Engineer: The target is a Bacillota protein annotated as immunoglobulin, with this sequence: MKLTKYEQETIINFNNDEQEASIYTASPQMMRKLDALAAAYPEHYRVVGQTEVSKTYSCEKHLINLRKPRKQNEEHSQWARQRMQKMNRHKNAGNL

The starting design is this minibinder: GRIVAEDIRTIRAGDRAITSRLILERMAEGWYEGRTEPLDPARPKAASNTQILDVPNAERAWAHMVAHGEEFMRRYLRRHQ

Folding the sequences together gives this model.
Amino acid sequence: MKLTKYEQETIINFNNDEQEASIYTASPQMMRKLDALAAAYPEHYRVVGQTEVSKTYSCEKHLINLRKPRKQNEEHSQWARQRMQKMNRHKNAGNL
Amino acid sequence: GRIVAEDIRTIRAGDRAITSRLILERMAEGWYEGRTEPLDPARPKAASNTQILDVPNAERAWAHMVAHGEEFMRRYLRRHQ
Repeated sequence: MKLTKYEQETIINFNNDEQEASIYTASPQMMRKLDALAAAYPEHYRVVGQTEVSKTYSCEKHLINLRKPRKQNEEHSQWARQRMQKMNRHKNAGNL
Repeated sequence: GRIVAEDIRTIRAGDRAITSRLILERMAEGWYEGRTEPLDPARPKAASNTQILDVPNAERAWAHMVAHGEEFMRRYLRRHQ
């Protein structure tokens, strides 16, 4: 079964009461990355749910990070920041 | 971001209940942020649950936010009551 690109949703869920964040994704690229992290660091990343087309992971909140955008001229930098913010929401928190 | 939906919901577990404010903001096309804010008289600064949602539209964002927000509210009841 294959989802279209915009059906490949990702949701990050967290709060100040609990130490772990939840990452739901139906993106095969994101699942590949998070599966590798869970395999390499099982004490930090865990699969906690799954369907035929999606997985849900748990990790410590501090492992979620947003990359700093590349500096360029002002107009280009604004465009780059907007793109990076959207791309970072598609990528998992394991970029740390 | 622009608020595109709000609601107040109550979750019950036995004799206990918690009411929360649910707020959905559109940050950009395909990008939403949701908050579930408990309205707990015993804890005026109760922790809120935040969702960052990469989804196609507000209807999909709201469906996810309600589901995850209600699960947070159930966990909140277990932790604080």

Analyst: Every structure and binding change here is predicted by a model, and none is measured.

Engineer: The binder's helical Arg75 forms a salt bridge with target Glu18. Does p.Arg75Ile weaken the hold on the target?

Analyst: Yes, the predicted hold is far weaker, and the starting design remains the running best. The model cannot place this variant reliably. Isoleucine is short and uncharged, so losing the salt bridge is a likely cause.

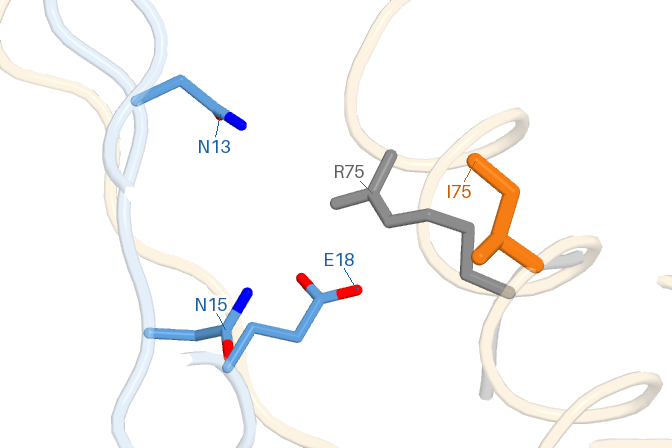
The substitution p.Arg75Ile on the earlier pose near target Asn13, Asn15 and Glu18, with the old side chain gray, the new one orange and target residues blue. Each close-up shows one of several predicted models, with close polar atoms joined by dashes; a bond that most other predictions lack is treated as absent in the text.

Engineer: In the binder's fourth strand, Asn49 hydrogen-bonds to target Asn13 and Asn15, and Gln51 rests against Asn13. Would p.Asn49Pro + p.Gln51Arg be a gain or a loss?

Analyst: A large predicted loss, with no dependable binding arrangement. Proline lacks both asparagine's side-chain amide and a backbone NH, so it may disrupt the strand, but its effect cannot be separated from the arginine's.

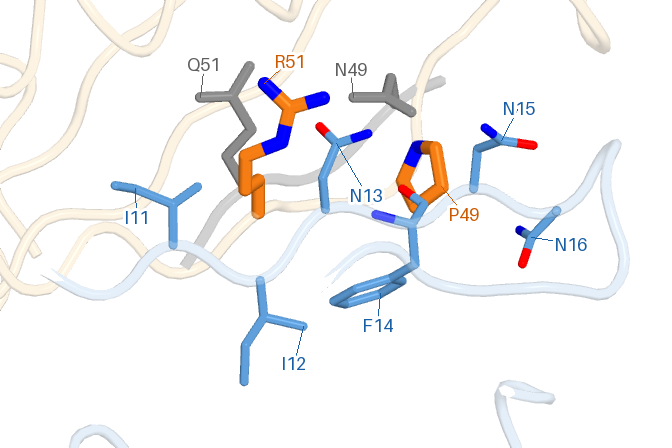
The pair p.Asn49Pro + p.Gln51Arg on the earlier pose, alongside target Ile11 through Asn16.

Engineer: Binder Ile52 and Asp54 pair through their backbones with target Ile12 and Thr10. Assess whether p.Ile52Asn + p.Asp54Val damages binding.

Analyst: It does; predicted binding suffers badly, and the complex becomes uncertain. Both new residues could still make backbone bonds in principle. However, asparagine favors strands less than isoleucine does, and valine removes a charge. Either might unsettle the pairing.

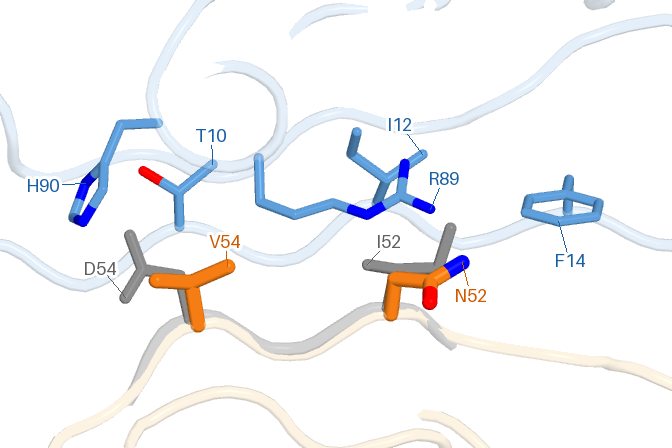
The pair p.Ile52Asn + p.Asp54Val on the earlier pose, near target Thr10, Ile12 and Phe14.

Engineer: Binder Thr50 lies against target Phe14, and their backbones are hydrogen-bonded. Classify binding after p.Thr50Trp as increased, decreased or unchanged.

Analyst: Sharply decreased in the prediction, which gives no trustworthy placement. Small, branched threonine suits a strand, while tryptophan may be too bulky to let the backbones meet.

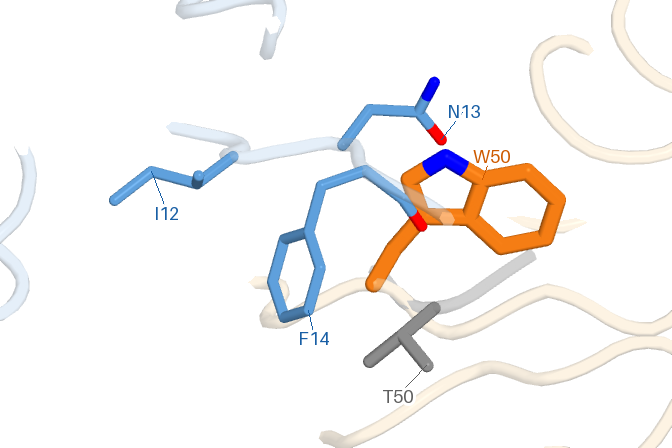
The substitution p.Thr50Trp on the earlier pose, beside target Ile12, Asn13 and Phe14.

Engineer: The binder's strand residue Gln51 touches target Asn13, and its helical Phe72 touches Asn15. Does p.Gln51Ile + p.Phe72Asn loosen the hold?

Analyst: No, the modelled hold becomes firmer, and this variant is the new running best. Ile51 meets target Ile11, and Asn72 adds a hydrogen bond to Asn15. The binder shifts, gaining a backbone bond from Ser48 to target Asn16, while Asn49 loses its bond to Asn15 and Val55 leaves Ile11. Matching hydrocarbon with hydrocarbon and amide with amide plausibly helps, though neither substitution can take the credit alone.

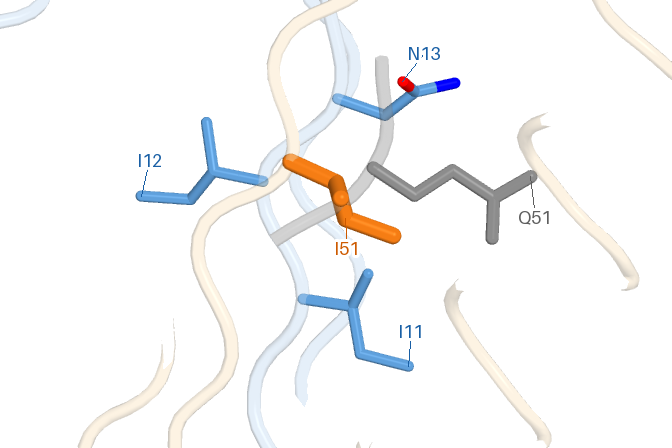
The substitution p.Gln51Ile, with target Ile11, Ile12 and Asn13.

Engineer: Binder Gly30, in a loop, and Met65, in the helix, have no consistent target contact. Is p.Gly30Glu + p.Met65Leu a gain or a loss?

Analyst: A heavy computed loss, and the model settles on no clear complex. The contacts don't explain it, though either substitution could disturb the binder's own fold.

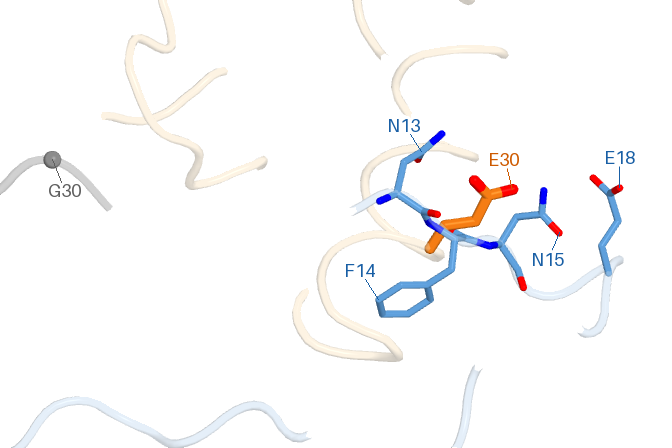
The substitution p.Gly30Glu on the earlier pose, with target Asn13, Phe14, Asn15 and Glu18.

Engineer: Arg21, in the binder's second strand, also lacks a lasting target contact. Assess whether p.Arg21Asn + p.Gly30Glu harms binding.

Analyst: It does; predicted binding falls steeply, again without a reliable placement. Both variants carrying Glu30 fare badly, so the loop may need glycine's flexibility. That remains an inference, since each carries another substitution.

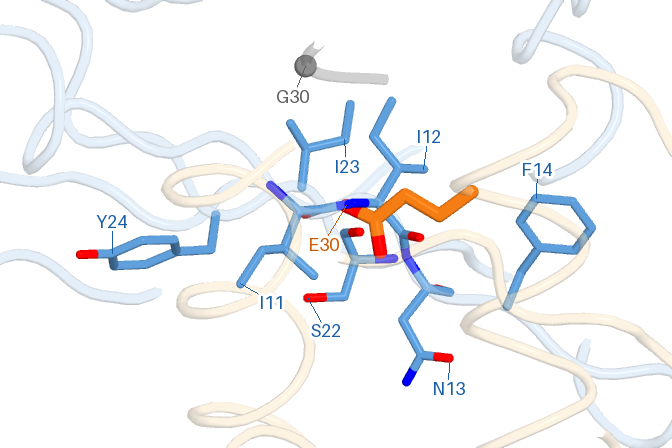
The substitution p.Gly30Glu on the earlier pose, with target Ile11 through Phe14 and Ser22 through Tyr24.

Engineer: In the running best, the binder's helical His64 hydrogen-bonds to target Glu9 and touches Ile11, while Tyr76 leans on Asp17. How would you classify binding with p.His64Phe + p.Tyr76Lys?

Analyst: Greatly decreased, by prediction, with the arrangement left in doubt. Phenylalanine keeps a ring but cannot make histidine's hydrogen bond. Lysine could suit an aspartate's charge, yet it gives up tyrosine's broad surface. Either change could be responsible.

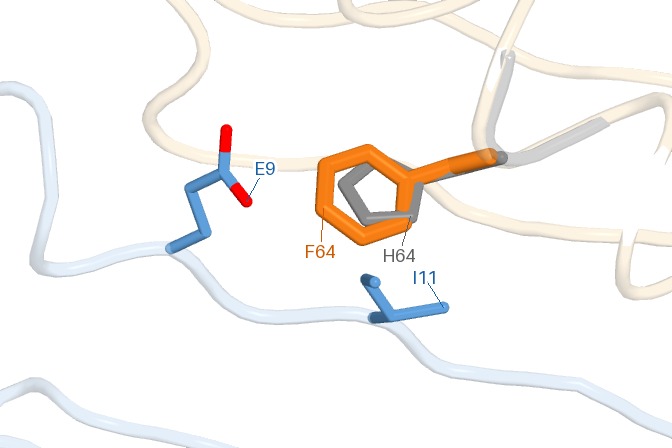
The substitution p.His64Phe on the earlier pose, next to target Glu9 and Ile11.

Engineer: Val55, in a binder loop, touches target Glu9, and Arg75 still bridges to Glu18. Does p.Val55Ala + p.Arg75Glu reduce the hold?

Analyst: Yes, the computed hold is much reduced, and no dependable complex emerges. Glu75 would put a negative charge by target Glu18. Together with the isoleucine result, this suggests the salt bridge matters, although the smaller Ala55 may contribute.

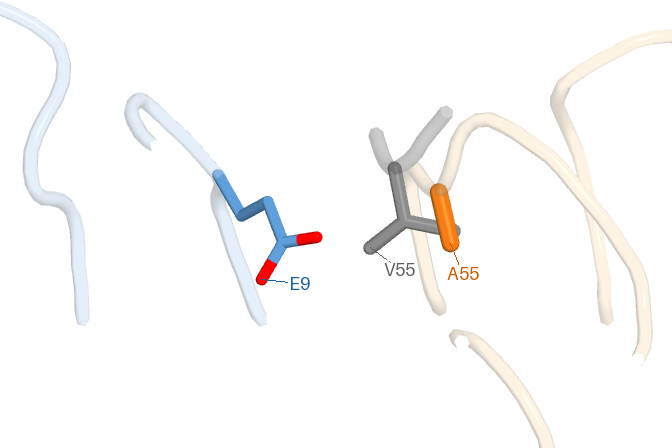
The substitution p.Val55Ala, with target Glu9.

Engineer: The binder's helical His68 sits against target Asn13, and Val55 against Glu9. Would p.Val55Lys + p.His68Ile bring a gain or a loss?

Analyst: A severe predicted loss, with the binder's position unresolved. Lysine near a glutamate looks attractive, but it may fit poorly in valine's place, and isoleucine removes a polar ring beside Asn13. Valine is replaced only alongside other changes, so its importance stays uncertain.

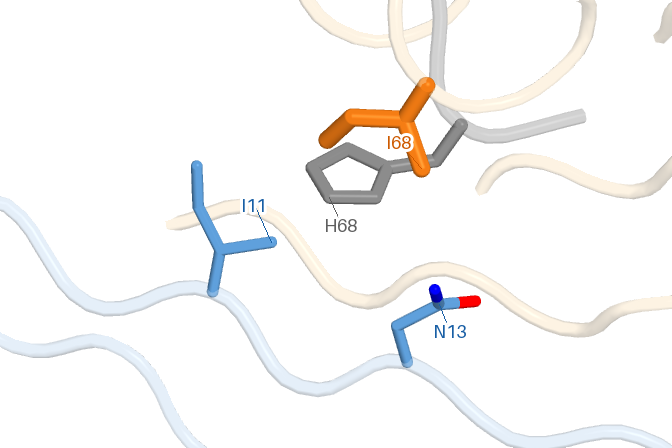
The substitution p.His68Ile, with target Ile11 and Asn13.

Engineer: Trp31, in the binder's third strand, makes no regular target contact. Assess whether p.Trp31Val damages binding.

Analyst: It does; modelled binding suffers, though less drastically. Val31 makes no regular contact either, and binder Ser48 gains a hydrogen bond to target Asn16. Those contacts don't account for the decline. The large ring may support the binder's fold.

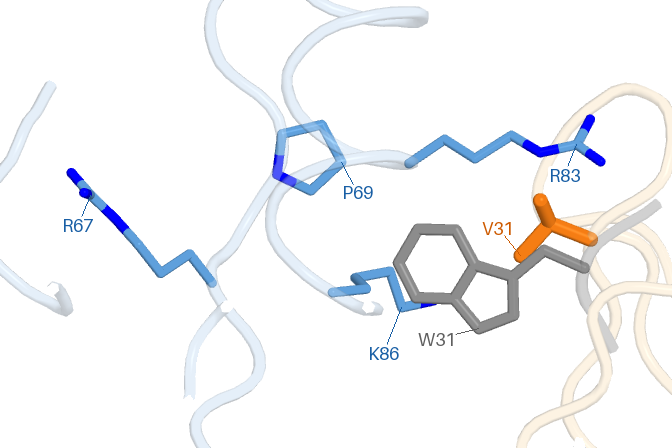
The substitution p.Trp31Val, with target Arg67, Pro69, Arg83 and Lys86.

Engineer: In the loop after the binder's fourth strand, Asp54 touches target Thr10 and bonds to its backbone, while Pro56 touches Tyr6 and Glu9. Is binding increased, decreased or unchanged by p.Asp54Asn + p.Pro56Ala?

Analyst: Essentially unchanged in the prediction, so the running best stays. The binder shifts and the contacts thin out, but Asn54 keeps the backbone bond and Ala56 still reaches Tyr6. Neither the charge nor the proline ring seems essential here.

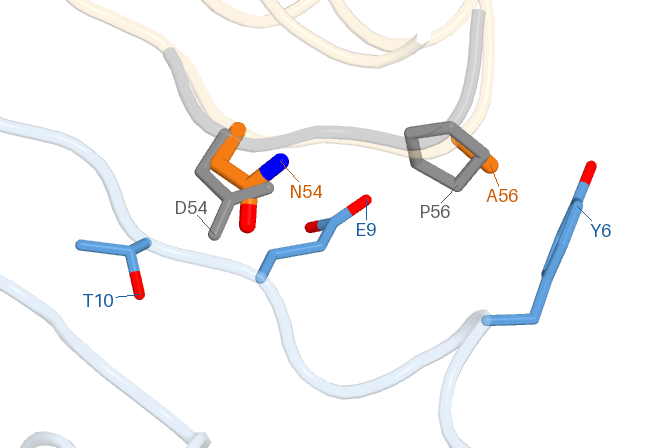
The pair p.Asp54Asn + p.Pro56Ala, with target Tyr6, Glu9 and Thr10.

Engineer: Pro44, in the loop before that strand, has no sustained target contact. Does p.Pro44Arg weaken the hold?

Analyst: No, the predicted hold strengthens, and this variant becomes the running best. Arg44 only grazes target Asn16, but binder Lys45 gains backbone bonds to Asn16 and Asp17. Ser48 loses its backbone bond to Asn16, and Asn49 gives up its earlier contacts with Asn13 and Asn15. The strand pairing slides by one residue, so Asn49 now partners target Phe14 and Leu53 partners Thr10. Removing the rigid proline probably lets the loop lie along the target.

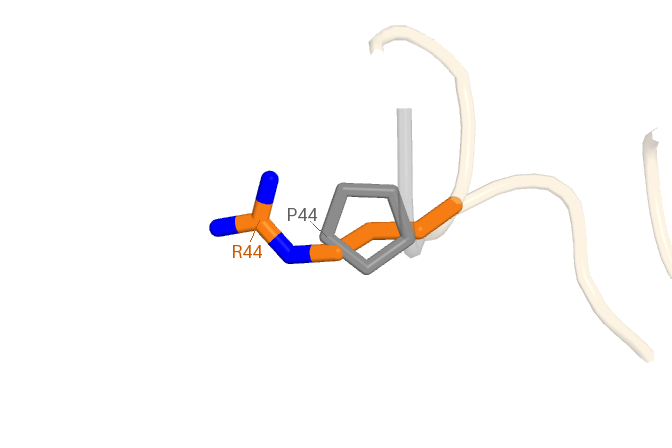
The substitution p.Pro44Arg, with no target residue near enough to draw.

Engineer: Binder Asn49 now makes backbone bonds to target Asn13 and Phe14, and Leu53 to Thr10, with each also nestling against its partner. Is p.Asn49Leu + p.Leu53His a gain or a loss?

Analyst: Neither, as modelled, and it is not carried forward. Those backbone bonds all survive. His53 loses the close fit against Thr10, while binder Lys45 gains contact with target Asn16. These positions likely tolerate change because their main chain does most of the work.

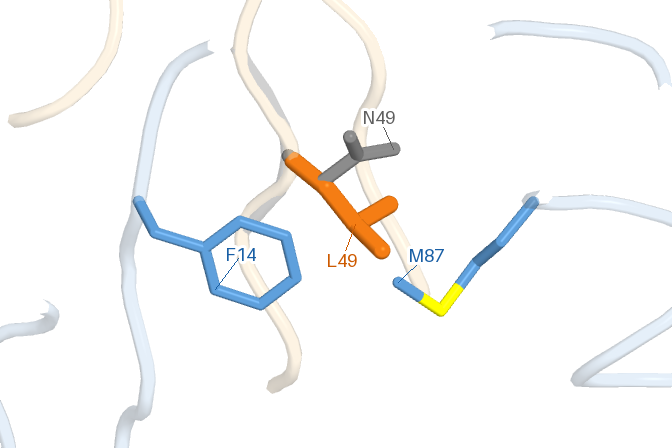
The substitution p.Asn49Leu near target Phe14 and Met87, with the old binder laid onto the new pose.

Engineer: Glu33, in the binder's third strand, has no stable target contact, while Lys45 bonds to the backbone of target Asn16 and Asp17. Assess whether p.Glu33Lys + p.Lys45Glu hurts binding.

Analyst: It does; computed binding drops a long way. Lys33 finds no steady partner, and Glu45 merely brushes Asn16 and Asp17. Binder Ala47 loses its backbone bond to Asn16, and Thr50 pairs with target Phe14 again, suggesting that the strand slips back. Repulsion between Glu45 and target Asp17 is possible, but this pair cannot establish it.

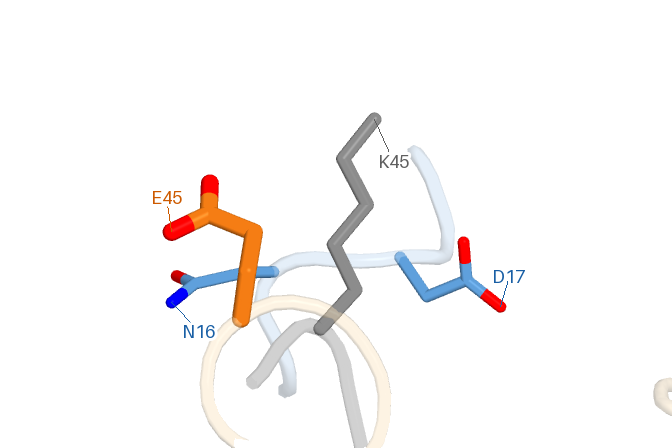
The substitution p.Lys45Glu, with target Asn16 and Asp17.

Engineer: Then classify p.Glu33Lys alone, at that same position without a steady contact.

Analyst: Predicted binding is strongly decreased, so this substitution suffices for a large loss. Lys33 again has no consistent contact, yet the binder shifts and Lys45 loses its backbone bonds to target Asn16 and Asp17. Binder Ala46 now touches Asp17, and Asn49 returns to Asn13 and Asn15. The effect looks indirect, perhaps through altered charge balance around the loop.

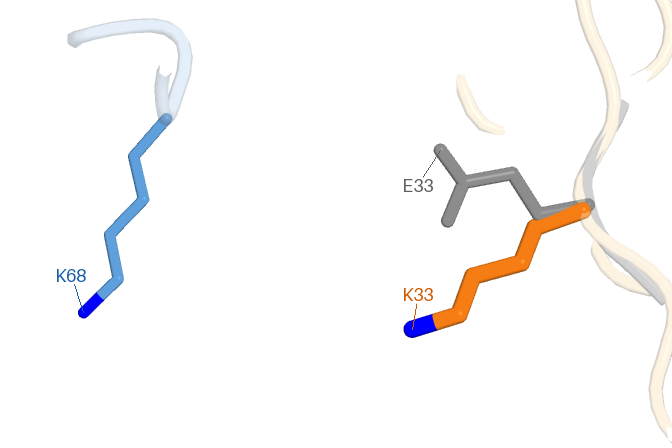
The substitution p.Glu33Lys, with target Lys68.

Engineer: Which design is best overall?

Analyst: The one carrying p.Pro44Arg + p.Gln51Ile + p.Phe72Asn, which is predicted to bind far better than the start, with a confidently modelled interface: GRIVAEDIRTIRAGDRAITSRLILERMAEGWYEGRTEPLDPARRKAASNTIILDVPNAERAWAHMVAHGEENMRRYLRRHQ

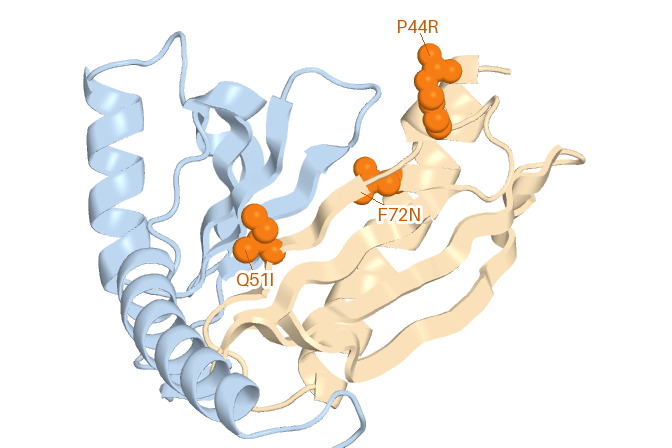
The final complex, with the target pale blue, the binder pale orange and side chains differing from the start as orange spheres.

Engineer: What does this target want from a binder?

Analyst: The predictions favor backbone pairing along target Thr10 to Asp17, through binder strand positions 49, 51 and 53 and loop positions 45 and 47. Side chains at 49 and 53 can vary, and position 44 does better with arginine than proline. Hydrophobic Ile51 and Ile52 meet target Leu66 and Ile11, while Trp31 reaches Pro69.

On the binder's helix, they favor polar and positive side chains: Arg60 and His64 for target Glu9, His68 and Asn72 around Asn13 and Asn15, and Arg75, Arg79 and His80 for the acidic Asp17 and Glu18, with Tyr76 against Asp17.

They disfavor removing the charge at binder position 75, bulky tryptophan at 50, shrinking Trp31 and reversing the charge of Glu33. Proline in the pairing strand and glutamate at 30 are also suspect, though both appear only in combinations. Even a residue with no steady target contact can decide how the predicted interface forms.